The target was the HTH-type transcriptional regulator NsrR from Pseudomonadota.

Target sequence: MRLTRYTDYAMRVLLHLGARPERLCSIGEIARAYGISQNHLMKVVNDLAHAGYIVSVRGRGGGIRLGRPAEQINVGALVRHTEDGFDLVDCGSCIIAPVCGLTGALREALAAFMAVLDGYTLADLLAKRMLLGQLLSAAARTKAKPAKGSSG

Starting nanobody, numbered sequentially along the chain: EVQLQASGGGLVQAGGSLRLSCAASGSTSSISAMAWYRQSPGKERELVAKSYKGYSRYADSVKGRFTISNDAAKNTVDLQMNSLKPEDTAVYYCNALRLVRDGGPEISESVWGQGTQVTVSS

The predicted pose of the binder on its target:
């Protein structure tokens, strides 16, 4: 199972902003830091701002920053938001869903996955910020693995 | 509202064992994870072990020696500490992470129990 690019981008934006919570950052700055398409990043930032994760400040000297303290940003809640914000496959109209044992097993696995993420905050992820930043910088220089940090 | 009641702790010889227990009460359905932290004099509070549905996570310094466990209702979390070393001496704190709704998106809130002293003599 793989999380979407949208979720990956949202997480990277929030980690970047969380490292300097009082400093306004530009979208272009973040796009360059992580090697991300500015068009996709703008859509992600817009969505996060509407959901209250980000505050946008317009005008001269403007930018974006975290909309809540990092210790209040729940990783599970964020992933539920960003995955629901995509056009995912609609399983609600599947006529065999009530009798499909695979669908039940997958729901249980997803629930377990989400339960783990519900135990993390953005602040928990930032506690490893220095190591994560070093790994991401090394990956960007080699251009070897833009979508995944470690192979684990 | 969630309240945490921690128990256990005390003085133990190196190589010995000790069990800490933490019981949560109140609106416990909002708890997404429970954990044990510790703080030694002059150091920052650090994660020892964390328990969430189906998974446990440990600090490297305690892997293989400490075991976190909770009951099926996730209202009580215990920390079994084996093969204790003098460097395990610290005040141990129980923590519960809650998911709460504040009229907008779900947000996290930490609740802390009272500390309990663990002292490991050489």
């Amino acid at each position: 199972m793989r999380l979407t690019r949208y979720t990956d981008y949202a997480m990277r934006v929030l980690l970047h902003l969380g490292a300097r919570p009082e400093r306004l950052c530009s979208i272009g700055e973040i796009a360059r830091a992580y090697g991300i398409s500015q068009n996709h990043l703008m859509k992600v930032v817009n969505d996060l701002a509407h959901a209250g994760y980000i505050v946008s400040v317009r005008g001269r000297g403007g930018g974006i920053r975290l909309g809540r303290p990092a210790e209040q940003i729940n990783v599970g809640a964020l992933v539920r938001h960003t995955e629901d914000g995509f056009d995912l496959v609609d399983c609600g109209s599947c006529i065999i869903a009530p009798v499909c044992g695979l669908t039940g097993a997958l729901r249980e696995a997803l629930a377990a996955f989400m339960a783990v993420l519900d135990g993390y905050t953005l602040a928990d992820l930032l506690a490893k910020r220095m190591l994560l930043g070093q790994l991401l910088s090394a990956a960007a220089r080699t251009k070897a693995k833009p979508a995944k940090g470690s192979s684990g | 509202e969630v309240q945490l009641q921690a128990s256990g702790g005390g003085l133990v010889q190196a190589g010995g064992s000790l069990r800490l227990s933490c019981a949560a009460s109140g609106s416990t359905s909002s708890i997404s994870a429970m954990a044990w932290y510790r703080q030694s004099p002059g150091k920052e509070r650090e994660l020892v072990a964390k328990s969430y549905k189906g998974y446990s996570r440990y600090a490297d310094s305690v892997k293989g020696r400490f075991t976190i466990s909770n009951d099926a209702a996730k209202n009580t979390v215990d920390l079994q500490m084996n093969s204790l070393k003098p460097e395990d001496t610290a005040v141990y704190y129980c923590n519960a992470l809650r998911l709460v709704r504040d009229g907008g998106p779900e947000i996290s809130e930490s609740v802390w129990g009272q500390g309990t002293q663990v002292t490991v003599s050489s």

All structures and binding effects described here were predicted by computation, not measured in a laboratory.

The first mutant was Y52A+P105I. The binder's Y52, in CDR2, had packed against target V116 and Y120 and hydrogen-bonded to Y120, while P105, in CDR3, had rested on target Y53. With the starting design as the baseline, the pair raised predicted affinity and became the running best. A52 made no lasting contact, but binder Y55 now touched Y120 and R57 formed a salt bridge with target D124. I105 reached target R68 as well as Y53, and binder D102 gained a backbone hydrogen bond to R68. Isoleucine's longer reach may have helped, though neither edit was tested alone.

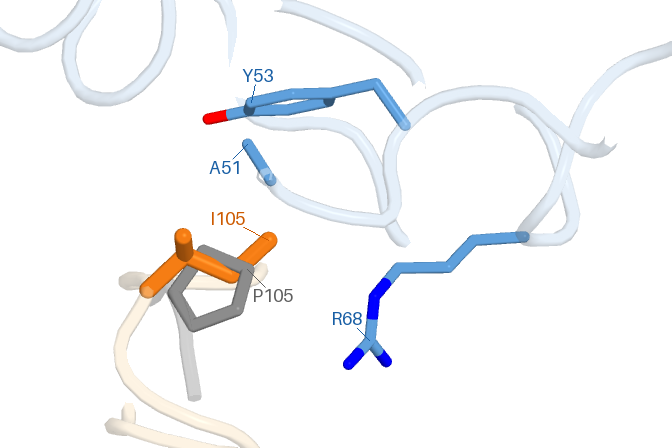
P105I near target A51, Y53 and R68, with the old side chain gray, the new one orange and target residues blue. Here and below, any dashes link polar atoms that lie close in one sampled model; the description keeps to bonds found in a majority of the models.

R57Y+S108V came next. Binder R57 had engaged target Y120 and D124, while S108, in CDR3, had paired backbones with target Q72 and hydrogen-bonded to N74. Had these edits been adopted, the target was expected to be held far more weakly. No reliable bound structure emerged. Losing arginine's charge or serine's hydroxyl could each have been responsible.

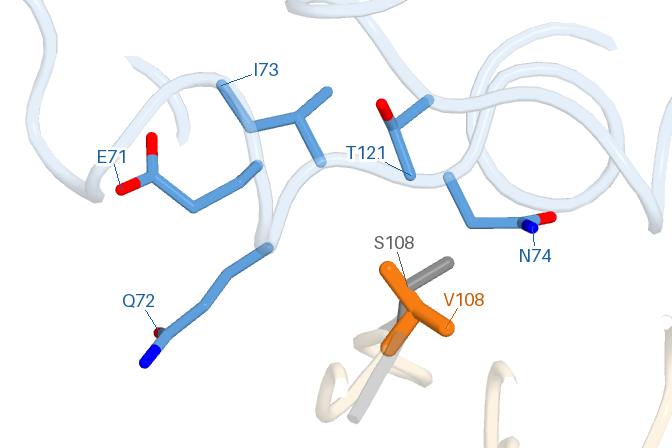
S108V among target E71, Q72, I73, N74 and T121.

L97V+D102W altered CDR3, where L97 had packed against target G119 and T121, and D102 had held R68 by a salt bridge and a backbone hydrogen bond. The predicted affinity trailed that of the running best by a wide margin. V97 lost steady contact, W102 only grazed R68, and binder I105 also left R68. Valine was probably too short to replace leucine, though the tryptophan may have added to the loss.

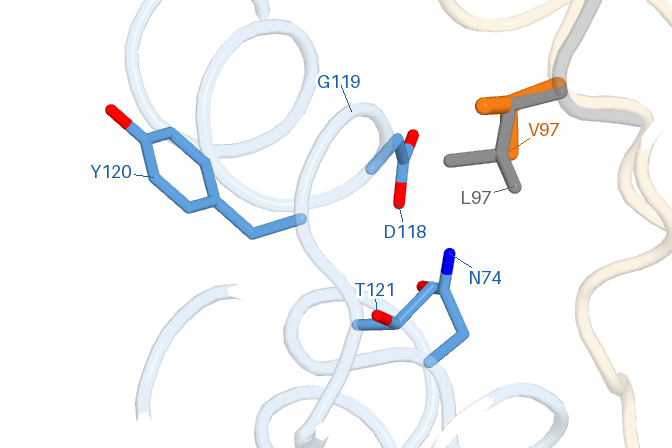
L97V beside target N74, D118, G119, Y120 and T121.

In Y55T+S108P, the binder gave up a ring that had covered target V116 and Y120 and the serine that had bonded to Q72 and N74. Modelled binding deteriorated sharply, and the complex could not be placed with confidence. Threonine offered less surface than tyrosine, and proline had neither a hydroxyl nor a backbone NH, so either edit was a plausible cause.

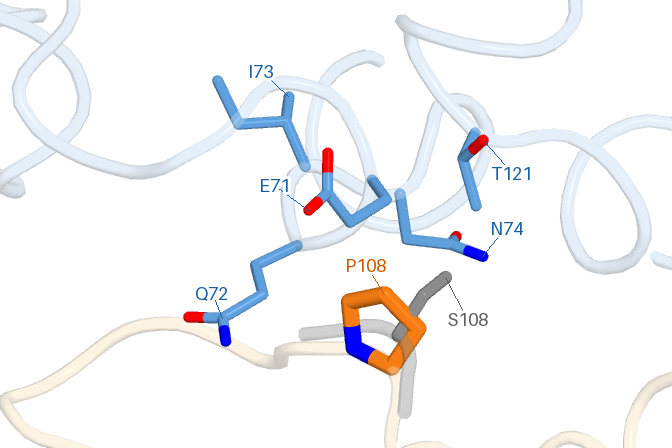
S108P with target E71, Q72, I73, N74 and T121.

L97F+L99Y put aromatic rings in place of the CDR3 leucines that had lain against target G119 and T121, and against N74 and D118, respectively. Relative to the running best, this greatly lowered predicted affinity. The mutant had no dependable bound structure, so poor fit of the rings remained only a guess.

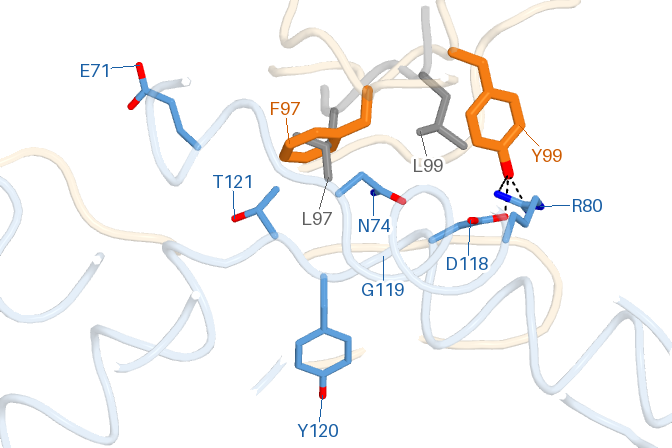
L97F+L99Y near target N74, D118, G119 and T121.

K53G+Y55W changed CDR2, where K53 had touched target A115 and Y55 had packed against V116 and Y120. With these edits, the target was predicted to be held more tightly, and the mutant became the running best. G53 only brushed A115 and V116, but W55 spread across V116, G119 and Y120 and hydrogen-bonded to the V116 backbone. Binder R57 shifted its packing from Y120 to D124, and E106 gained contact with target A77. The indole, with its broad face and NH donor, was the likelier contributor, although it was not isolated from K53G.

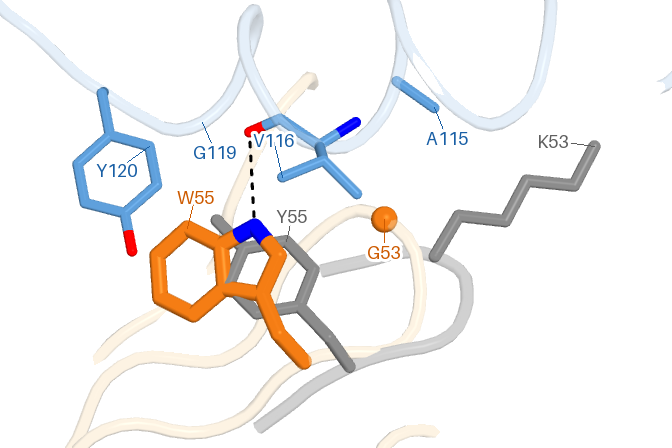
K53G+Y55W against target A115, V116, G119 and Y120.

L97W+E106D replaced the binder leucine over target G119 and T121 and a CDR3 glutamate that had touched A77 and formed a salt bridge with R80. The computed affinity fell far short of the running best's. W97 retained T121 but not G119, and D106 lost the bridge, only skimming N74 and A77. Tryptophan may have been too bulky for its site, and aspartate appeared too short to reach R80.

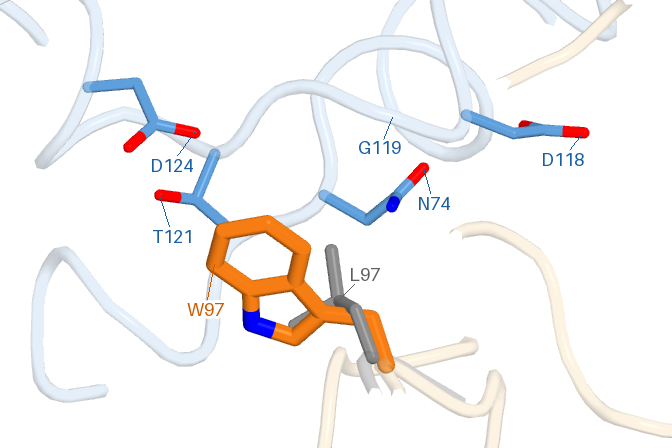
L97W beside target N74, D118, G119, T121 and D124.

R57G+L97E removed the binder arginine paired with target D124 and put an acid where leucine had met G119 and T121. Predicted binding deteriorated. G57 made no stable contact, and E97 sat close to the like-charged D124. Trading an attraction for a repulsion at the same aspartate was the likely explanation.

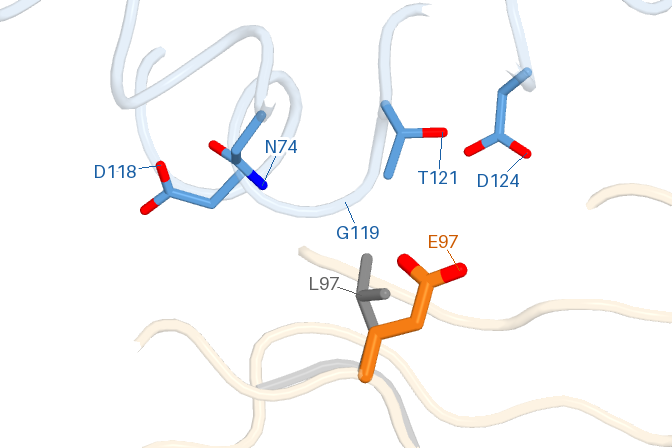
L97E near target N74, D118, G119, T121 and D124.

The next mutant was G53K+W55V. Binder G53 had scarcely reached the target, whereas W55 had covered V116, G119 and Y120. Against the running best, the pair lowered predicted affinity. K53 regained A115, but V55 touched only V116, without the backbone hydrogen bond. Binder I105 and E106 also lost their packing against target A51 and A77. Restoring the lysine's contact apparently could not make up for losing the large ring.

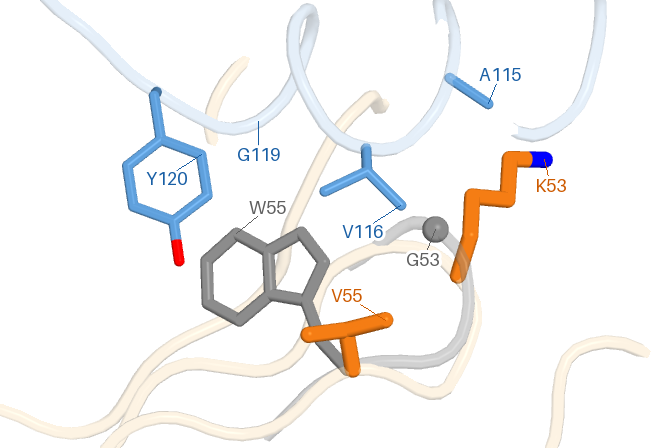
G53K+W55V with target A115, V116, G119 and Y120.

G53R+E106T changed the same glycine and the binder glutamate that had engaged target A77 and R80. With this pair, the target was expected to be held about equally tightly, and the running best stayed in place. R53 packed against target A112 and A115, while T106 kept A77 without the salt bridge. Either the R80 bridge mattered little or the arginine's new packing offset its loss.

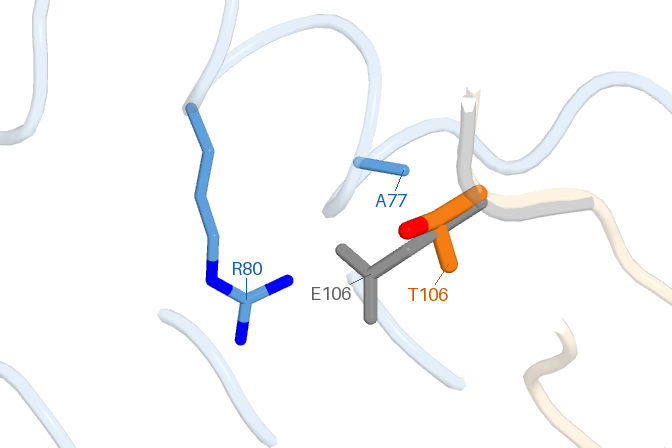
E106T beside target A77 and R80.

L99K+I107F edited CDR3, where L99 had rested on target N74 and D118, and I107 on R68 and Q72. Predicted affinity trailed far behind that of the running best. K99 formed a salt bridge with D118 but lay near the positive target R80. F107 kept the isoleucine's partners, while binder I105 lost Y53 and R68, and D102 lost its backbone bond to R68. Repulsion from R80 may have outweighed the new bridge and displaced the loop.

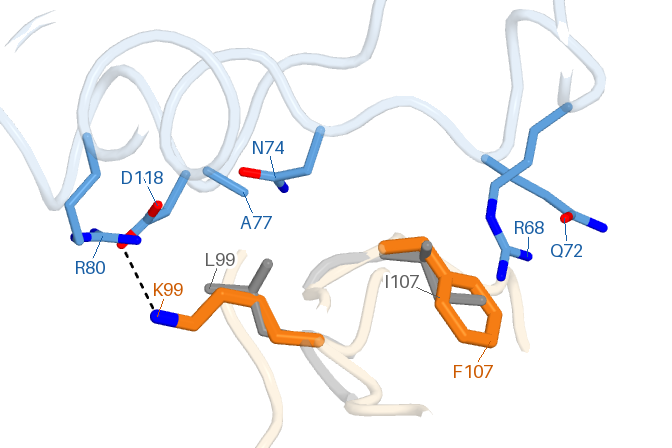
L99K+I107F among target R68, Q72, N74, R80 and D118.

L97H+I107L exchanged the binder leucine at target G119 and T121 and the isoleucine at R68 and Q72. Computed binding deteriorated greatly. L107 preserved its contacts, but H97 only grazed T121, and binder W55 lost G119 and its hydrogen bond to V116. This pointed to the polar histidine as a poor substitute, with effects reaching into CDR2.

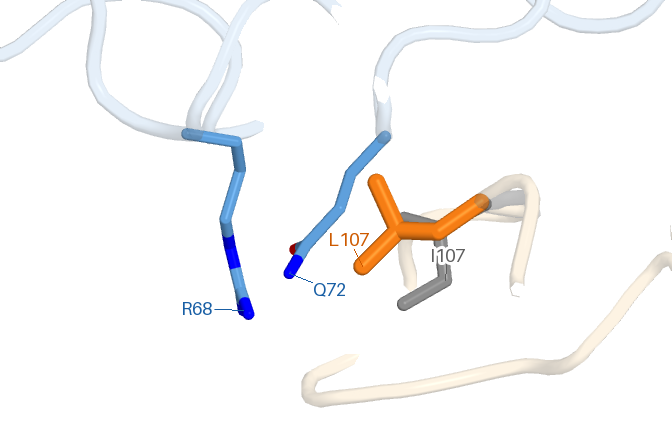
I107L against target R68 and Q72.

L97F+E106M revisited the leucine on target G119 and T121, together with the glutamate bridging to R80. Compared with the running best, it lowered predicted affinity steeply. F97 still touched G119 and T121, while M106 made only glancing contact with N74 and A77. Binder S32, in CDR1, lost its hydrogen bond and packing with target D118, and W55 lost its bond to V116. The ring may have kept leucine's contacts only by pushing neighboring loops out of position.

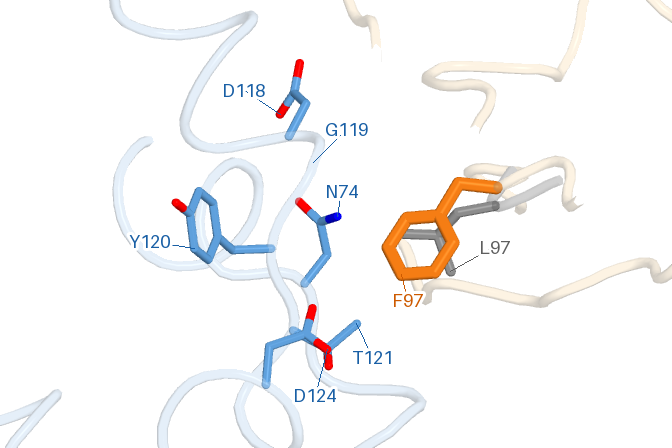
L97F near target N74, D118, G119, Y120, T121 and D124.

D102N+I107F neutralized the binder aspartate paired with target R68 and enlarged the isoleucine lying on R68 and Q72. The target was predicted to be held about as tightly as before, and the edits were not carried forward. N102 had no persistent contact, F107 touched R68 alone, and I105 left R68. The D102 salt bridge therefore seemed dispensable. Tolerance of I107F here also made L99K the likelier cause of the earlier L99K+I107F loss.

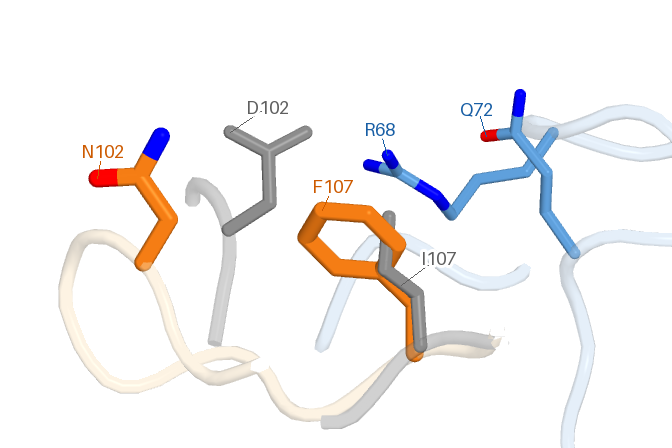
D102N+I107F with target R68 and Q72.

L97F+S108L enlarged both the binder leucine at target G119 and T121 and the serine bonded to Q72 and N74. The expected affinity was far below that of the running best, and no trustworthy complex was obtained. Every mutant with either position changed had fared poorly, so the loss could not be assigned to one edit.

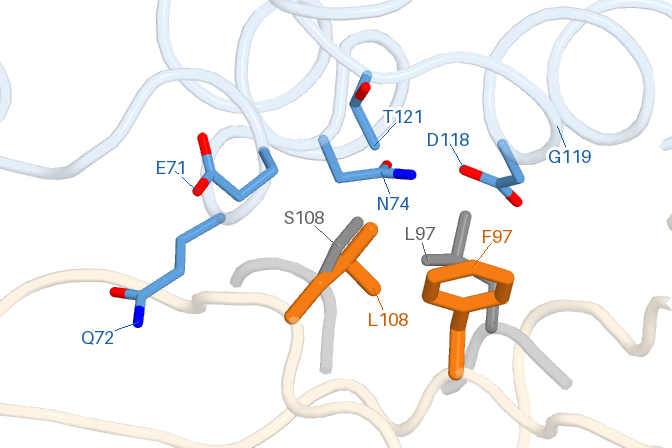
L97F+S108L among target E71, Q72, N74, D118, G119 and T121.

I105W+I107S replaced the CDR3 isoleucines that had covered target A51, Y53 and R68, and R68 and Q72, respectively. Predicted binding deteriorated. W105 lay against target H50 and A51 instead, S107 hardly reached its partners, and binder D102 let go of R68. Losing nonpolar cover around Y53 and R68 was the probable cost.

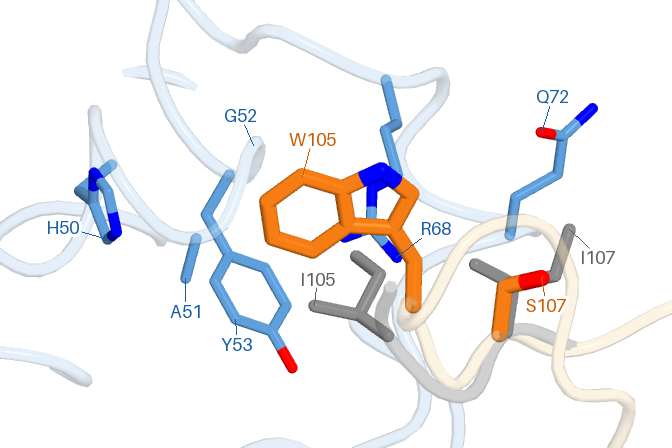
I105W+I107S near target H50, A51, Y53, R68 and Q72.

The best design overall carried Y52A+K53G+Y55W+P105I. It had a confidently modelled interface and was predicted to bind far better than the start.

Final sequence: EVQLQASGGGLVQAGGSLRLSCAASGSTSSISAMAWYRQSPGKERELVAKSAGGWSRYADSVKGRFTISNDAAKNTVDLQMNSLKPEDTAVYYCNALRLVRDGGIEISESVWGQGTQVTVSS

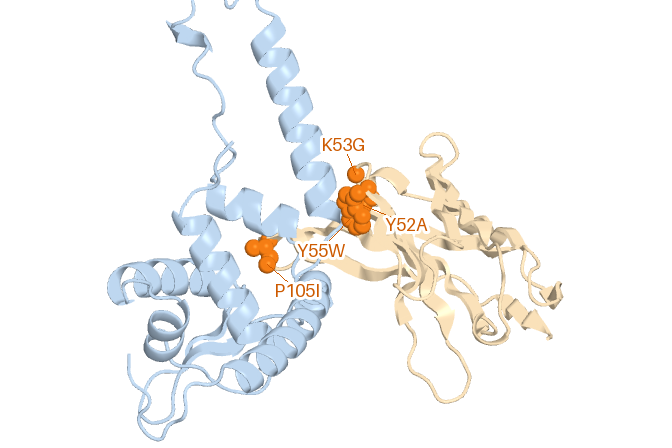
The whole final complex, with the target pale blue, the binder pale orange and side chains that differ from the start as orange spheres.

For this target, the predictions favored a large aromatic at binder position 55, best of all tryptophan, covering target V116, G119 and Y120 and bonding to the V116 backbone. They favored leucine at 97 against G119 and T121, since every mutant with a smaller, aromatic or charged residue there lost predicted affinity. They also supported keeping L99 over N74 and D118, and a small hydroxyl-bearing S108 at Q72 and N74. Positive binder residues K50 and R57 suited target D124, and S32 held D118, although K50 and S32 were never varied. Isoleucine at 105 and a sizeable nonpolar residue at 107 suited the surface around target Y53, R68 and Q72.

Binder positions 53 and 102 looked more forgiving, position 106 accepted threonine alongside G53R, and Y52 could be given up. The predictions disfavored an acid near target D124, a lysine near R80, and small side chains at binder 55 or 107. Because all edits came in pairs, these preferences for individual positions remained inferences.